The starting design was a helical minibinder of 64 residues, set against a PucR C-terminal helix-turn-helix domain-containing protein from Paracholeplasma.

Target sequence: MSYYYLIINGINQVNQEDYQAILSLFSEMMYRPSFKLETENLIIIAEMKEDISFYDVISNTNQEFYLNLSLYESIEFQTIEELLKDLKNKSSILEFNKVYLNEKILIYNRFKPIFDEKTRQEMLKEFYYDQEFLHMIKVFLERNQNSSEASKALYLHRNTLNNRIEKFYKITGYDLRKFEDAALIYIIVKDC

Starting binder: NKEEEEFKQALKRFLRVIFPDATEEDAEESFQDVKKFKDENGGKGSVNEIVDFALTKYYEKLQQ

In silico complex, binder last:
């Protein structure tokens, strides 16, 4: 037996007649649905996920009733306990900025900004176009943030390397000598 | 010790930036995985090695 849930955001804007029509619609297409109305959200828990396009359902509902609802469709869970844990987590973090969301879309959106060229440019500032400087950063991080070893590999004086790392910090706010900043910068330069 | 705790917190902050859905338990597990990786490499690991390892382990957990 498998379970899944939907979160329909914006339901607080729906009048009572339209709300009942929407409940009937989802009740007819889902197997053993249960409904819980919260302040902004309608939560629907159902069993045995069928081949239903909830993207089409919510899009058509918005068009028919002149609404701006958003729908999140969960993955399948083996137990209600697993479902409720996921539901609690998603309720606290979801941003309903699209008509339809699912787990795959959320995962894609988390990685897209990290690899987004706009994000890389905002983080790297003037160094974004400086491939030699970005290569220097990569070598520094690969040599365990060791200025002596990295400068030897780059054919630079150690003081020159240290001054460049300090310049990078002053301009971008990322200190390559600290793990957290170095790790974030590594992700966006590692393929250089 | 203080250096290990500082590194642990830095790693956790990094993971929360790139994986916003990561729980405190996920971050702690990732730290223990990284610590084991470093212990197996003589207590060392460059930034690239640690990040690549942590990302790989976290993605493996997501696919389970």
């Amino acid at each position: 037996m498998s379970y899944y849930y939907l979160i329909i955001n914006g339901i607080n804007q729906v009048n009572q007649e339209d709300y009942q029509a929407i409940l009937s619609l989802f009740s007819e297409m889902m197997y053993r649905p249960s409904f819980k109305l919260e302040t902004e959200n309608l939560i629907i828990i159902a069993e045995m996920k069928e081949d239903i396009s909830f993207y089409d359902v919510i899009s058509n509902t918005n068009q028919e009733f002149y609404l701006n609802l958003s729908l999140y469709e969960s993955i399948e869970f083996q137990t209600i306990e697993e479902l409720l844990k996921d539901l609690k987590n998603k309720s606290s973090i979801l941003e309903f900025n699209k008509v339809y969301l699912n787990e795959k879309i959320l995962i894609y959106n988390r990685f897209k900004p990290i690899f987004d060229e706009k994000t890389r440019q905002e983080m790297l500032k003037e160094f974004y176009y400086d491939q030699e400087f970005l290569h220097m950063i990569k070598v520094f991080l690969e040599r365990n943030q060791n200025s002596s070893e990295a400068s030897k590999a780059l054919y630079l004086h150690r003081n020159t390397l240290n001054n460049r790392i300090e310049k990078f910090y002053k301009i971008t706010g990322y200190d390559l000598r600290k793990f957290e900043d170095a790790a974030l910068i590594y992700i966006i330069v590692k393929d250089c | 010790n203080k250096e290990e705790e500082e590194f642990k917190q830095a790693l956790k902050r990094f993971l929360r930036v790139i994986f916003p859905d990561a729980t405190e338990e996920d971050a702690e597990e990732s730290f223990q995985d990284v610590k084991k990786f470093k212990d197996e490499n003589g207590g060392k690991g460059s930034v690239n090695e640690i990040v690549d390892f942590a990302l790989t382990k976290y993605y493996e957990k997501l696919q389970q």

All structures and binding effects here were computed rather than measured, and experiments might show otherwise. Residues numbered above 100 belong to the target, and the rest to the binder.

The binder rested on its first and third helices. Phe7, Leu11, Ile50 and Val51 gathered around target Phe179, while Phe14, Val17 and Ile18 covered a nonpolar stretch formed by Ala183, Leu184 and Ile187. Phe19 and Tyr59 met target Phe111, and Ser46, Val47 and Asn48 lay against the region from Leu141 to Gln145. Salt bridges joined Arg13 to Glu180 and Asp52 to Lys190, and Asp52 also hydrogen-bonded to Tyr186. This design was the first incumbent, the best so far, against which a candidate was judged.

## Candidate 1: F14E and I50T

Together, F14E and I50T were predicted to weaken binding greatly. Phe14 had covered target Ala183, Leu184 and Ile187, and Ile50 had touched Phe179, but the candidate found no reliable placement. A charge and a hydroxyl probably suited these water-shy surfaces poorly, though the two effects could not be separated.

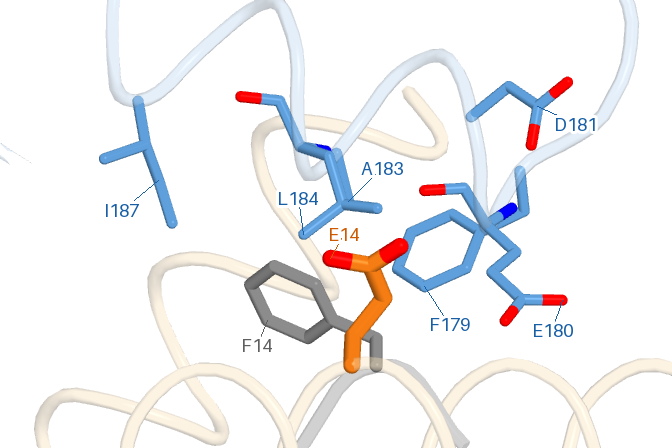
F14E near target Ala183, Leu184 and Ile187, with the old side chain in gray, the new one in orange and target residues in blue. Here and below, any dashes link polar atoms that lie close in one sampled model; the discussion ignores those that don't recur across predictions.

## Candidate 2: V51F and Y59R

With V51F and Y59R, predicted affinity was far lower. Val51 had fitted among target Phe179, Ala183 and Tyr186, and Tyr59 had leaned on Phe111. No dependable pose emerged. A phenyl ring may have overfilled the valine's space, or arginine may have been a poor partner for the nonpolar surroundings.

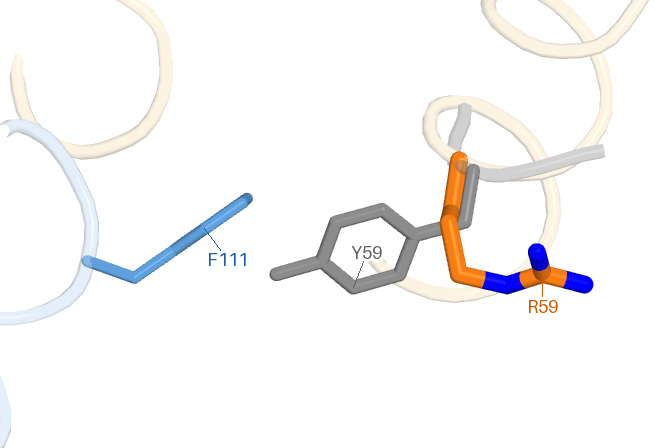
Y59R beside target Phe111.

## Candidate 3: L11V and V51G

The candidate carrying L11V and V51G was expected to be a much weaker binder. Both original side chains had pressed on target Phe179, and without them the model could not settle on a complex. Trimming both plausibly left a hollow around that ring, and glycine may also have loosened the third helix.

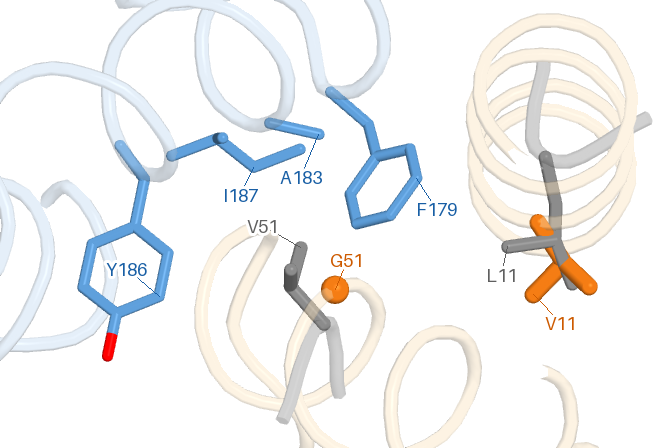
V51G and L11V with target Phe179, Ala183, Tyr186 and Ile187.

## Candidate 4: L55V and Y59L

L55V and Y59L were predicted to boost binding. Leu55 had made no lasting target contact, whereas Val55 grazed Ile187. Position 59 exchanged tyrosine's contact with Phe111 for leucine's with Ile107, and Ile187 gained Val51 as a partner while losing Ile18. The smaller aliphatic residues may have let the third helix sit more snugly. This candidate became the incumbent.

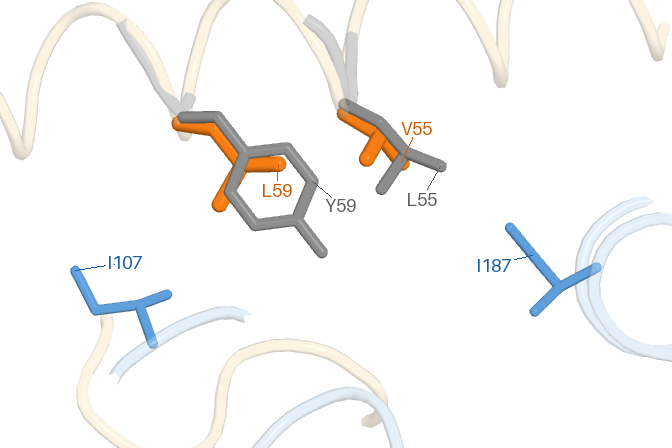
Y59L and L55V with target Ile107 and Ile187.

## Candidate 5: F7P and L62F

Pairing F7P with L62F sharply diminished predicted binding, and left the binder's position uncertain. Phe7 had lain against target Phe179, while Leu62 had no regular partner on the target. Proline was the likelier cause, since it removed an aromatic contact and interrupts backbone hydrogen bonding within a helix, but it was not tested alone.

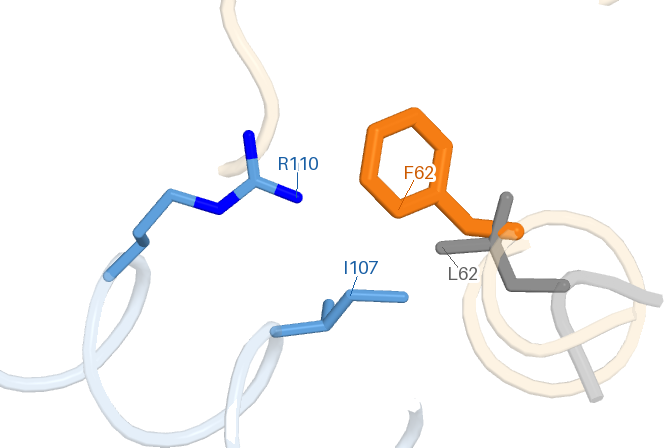
L62F near target Ile107 and Arg110.

## Candidate 6: N48W

N48W alone was expected to make a far weaker binder. Asn48 had sat against target Glu142 and Tyr186, near the start of the third helix. Tryptophan yielded no credible pose, which suggested that its large indole could not be accommodated there.

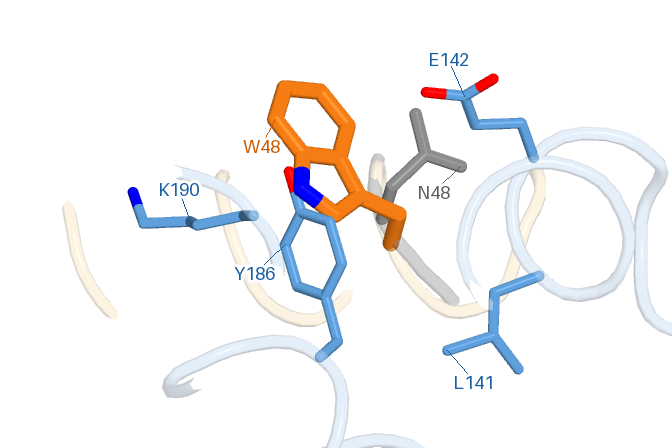
N48W among target Leu141, Glu142, Tyr186 and Lys190.

## Candidate 7: I50L and L62D

Predicted affinity fell steeply with I50L and L62D. Leu50 still touched target Phe179, as isoleucine had, and Asp62 formed a new salt bridge with Arg110. Thr56 also reached Ile107, while Val47 lost Leu141. These contacts did not explain so large a decline, but they showed that an added salt bridge need not improve a design.

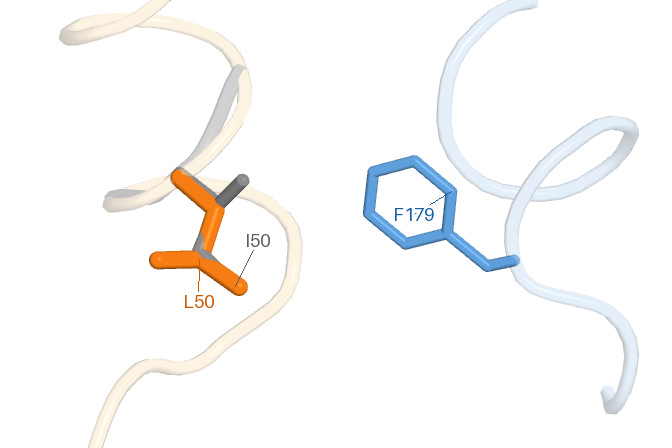
I50L beside target Phe179.

## Candidate 8: I18K

The single change I18K was predicted to weaken binding severely. In the incumbent, Ile18 nestled against target Phe111 and Phe115; with lysine, no trustworthy complex was found. Burying an ammonium group in this oily corner would strip it of water, a likely reason for the loss.

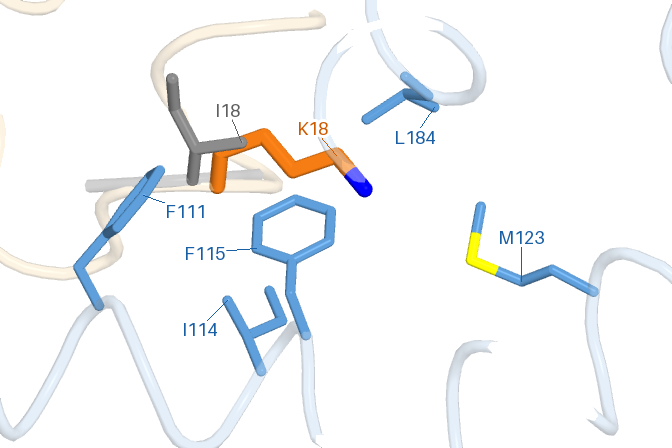
I18K near target Phe111, Ile114, Phe115, Met123 and Leu184.

## Candidate 9: A10V and V17Y

A10V with V17Y gave much lower predicted affinity. Ala10 had only brushed target Phe179 and Glu180, and Val17 had rested on Leu184. The enlarged pair produced no convincing arrangement. Either residue may have crowded the target and held the first helix away from it.

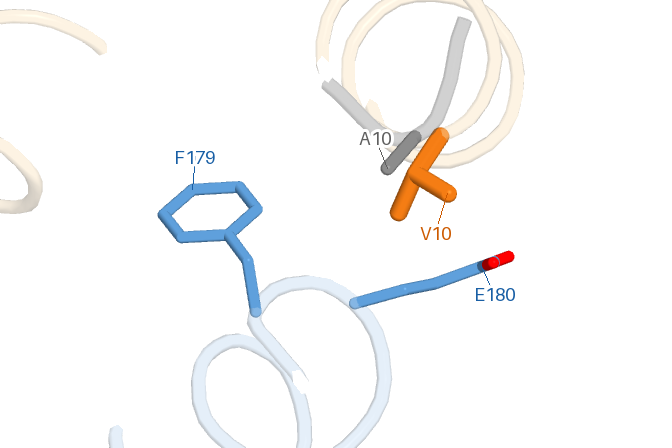
A10V beside target Phe179 and Glu180.

## Candidate 10: T56L

T56L was predicted to strengthen binding. Thr56 had lacked a consistent contact, but leucine reached target Lys104 and Ile107. Val55 also came against Tyr108, although the salt bridge between Asp52 and Lys190 was lost. Leucine favors helices and can pack against both isoleucine and the hydrocarbon stem of lysine, which probably outweighed that loss. The change was kept in the new incumbent.

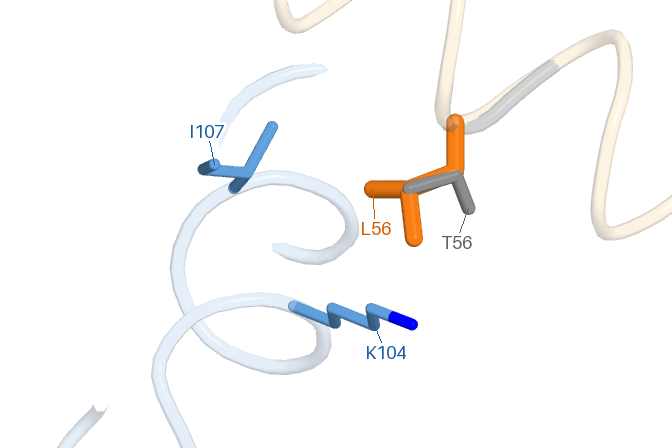
T56L with target Lys104 and Ile107.

## Candidate 11: F7V and F14L

A far weaker binder was expected from F7V and F14L. Phe7 had met target Phe179, and Phe14 had spanned Ala183, Leu184 and Ile187. Although both replacements were hydrophobic, the candidate had no well-defined pose. Nonpolar character was apparently insufficient without the breadth of a ring at one or both sites.

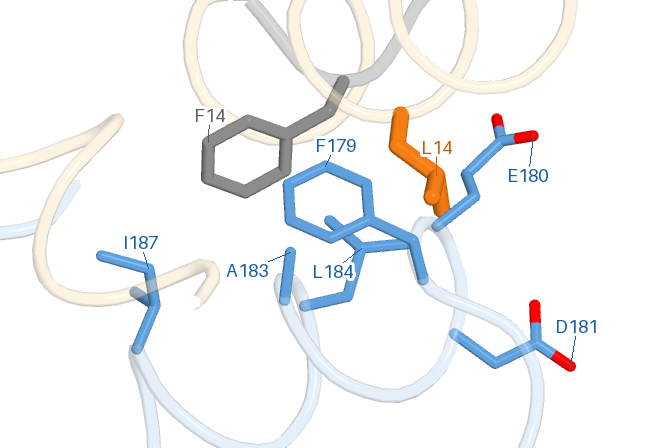
F14L near target Ala183, Leu184 and Ile187.

## Candidate 12: V17A and Q63I

V17A and Q63I were predicted to diminish binding substantially. Alanine barely reached target Leu184, on which valine had packed. Ile63 retained glutamine's contact with Ile107 and added Glu103. Thinner packing at position 17, or a nonpolar group beside a carboxylate, may have contributed, but the contacts left the size of the drop unexplained.

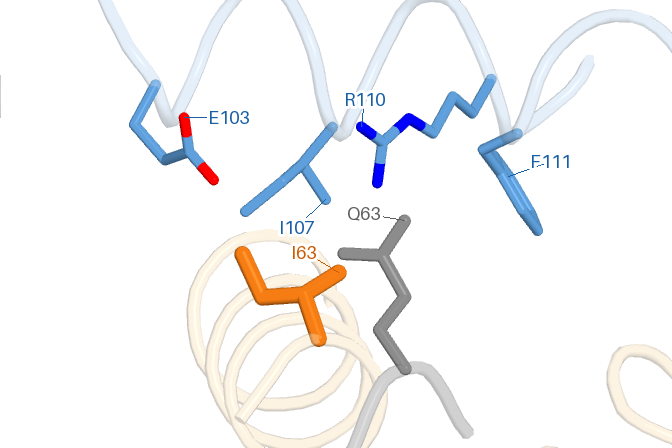
Q63I with target Glu103, Ile107, Arg110 and Phe111.

## Candidate 13: V55L

Restoring the original leucine through V55L made predicted affinity much lower. Val55 had touched target Tyr108, and Leu55 touched both Tyr108 and Ile187, so lost contact was not the explanation. The longer side chain may have acted as a wedge. Valine was clearly favored in this background, suggesting that it had contributed to the gain in candidate 4.

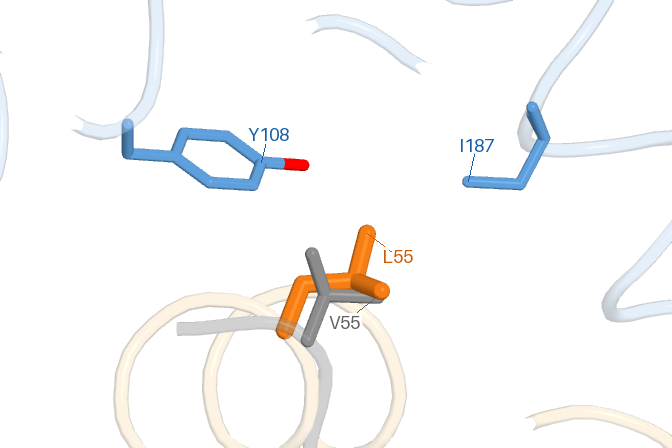
V55L with target Tyr108 and Ile187.

## Candidate 14: F7L

On its own, F7L was predicted to weaken binding markedly. Phe7's contact with target Phe179 gave way to a complex the model could not place with confidence. Leucine is nonpolar and suits a helix, so the missing flat ring was the likely cause, consistent with the earlier candidates bearing proline and valine here.

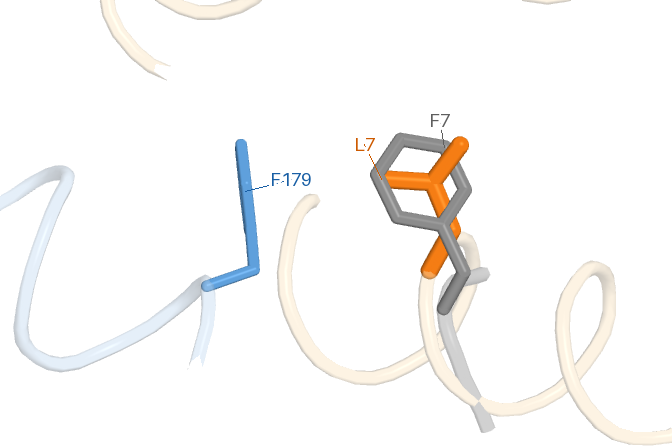
F7L beside target Phe179.

## Candidate 15: V17T and N48P

The candidate with V17T and N48P was expected to be a stronger binder. Thr17 touched target Leu184 more lightly than valine had, while Pro48 kept asparagine's contacts with Glu142 and Tyr186 and added Leu141. Val47 moved from Leu141 and Gln145 to Ala183, Ser46 lost Glu142, and Asp52 regained its salt bridge with Lys190. Proline is compact and well tolerated in a helix's first turn, making it a plausible but unisolated source of the gain. Both changes passed into the incumbent.

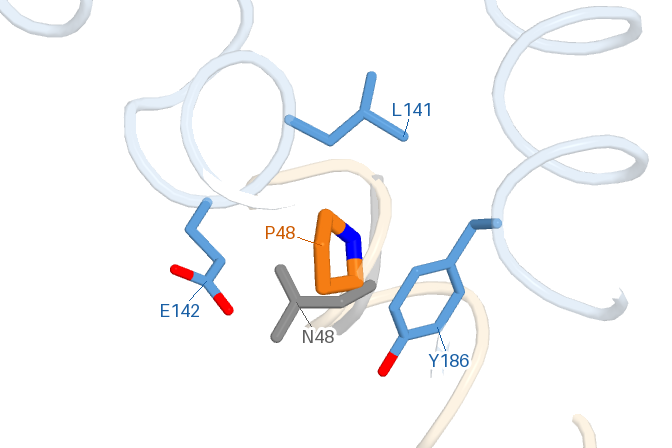
N48P with target Leu141, Glu142 and Tyr186.

## Candidate 16: P48Y

P48Y brought a large fall in predicted affinity. Tyrosine kept proline's contacts with target Leu141 and Tyr186, left Glu142, reached Phe179, Ala182 and Ala183, and hydrogen-bonded to Gln145. However, the binder shifted. Despite new contacts from Ala10, Ser46 and Val47, Leu11 lost Phe179, Arg13 lost its packing on Glu180, and Ser46 left Asn144. As suspected for tryptophan, the bulky ring seemed to fit only at the expense of the wider interface.

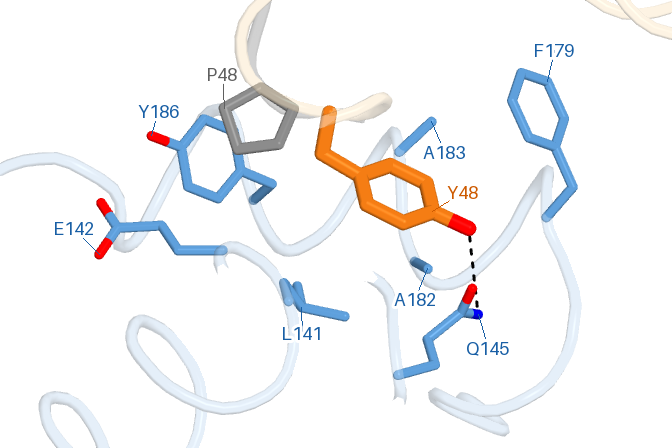
P48Y among target Leu141, Gln145, Phe179, Ala182, Ala183 and Tyr186.

## What the target favored

The best design was candidate 15, which carried V17T, N48P, L55V, T56L and Y59L. Its interface was modelled confidently, and its predicted affinity was far higher than that of the starting design.

Final binder: NKEEEEFKQALKRFLRTIFPDATEEDAEESFQDVKKFKDENGGKGSVPEIVDFAVLKYLEKLQQ

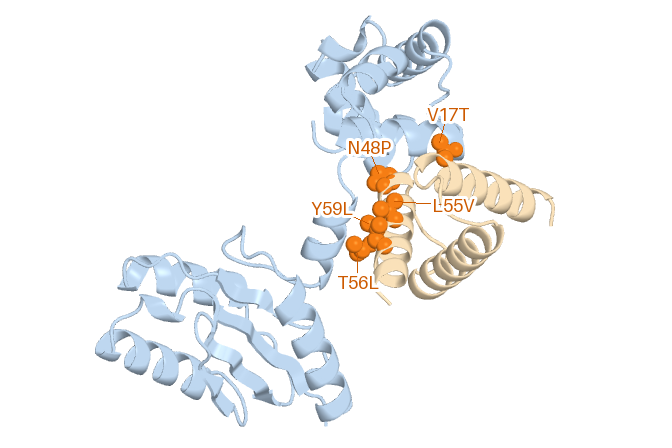
The final complex, with the target in pale blue, the binder in pale orange and side chains that differ from the start as orange spheres.

The predictions favored a closely fitted nonpolar core on target Phe179, Ala183, Leu184 and Ile187. Phenylalanine was preferred at binder position 7 and, on evidence from paired changes, at 14, with aliphatic Leu11, Val47, Ile50 and Val51 completing the cluster. Ile18 and Phe19 covered target Phe111. Along the third helix, the favored pattern was compact proline at 48, short valine at 55, and leucines at 56 and 59 facing target Lys104, Ile107 and Phe111. Polar pairs bordered this core, with Arg13 meeting Glu180 and Asp52 meeting Tyr186 and Lys190.

The predictions disfavored charge in the nonpolar patches, loss of the first helix's aromatic rings, and extra bulk at 48 or 55. Added contacts were no guarantee of improvement, and side chains that filled the available space without displacing their neighbors appeared to suit this target best.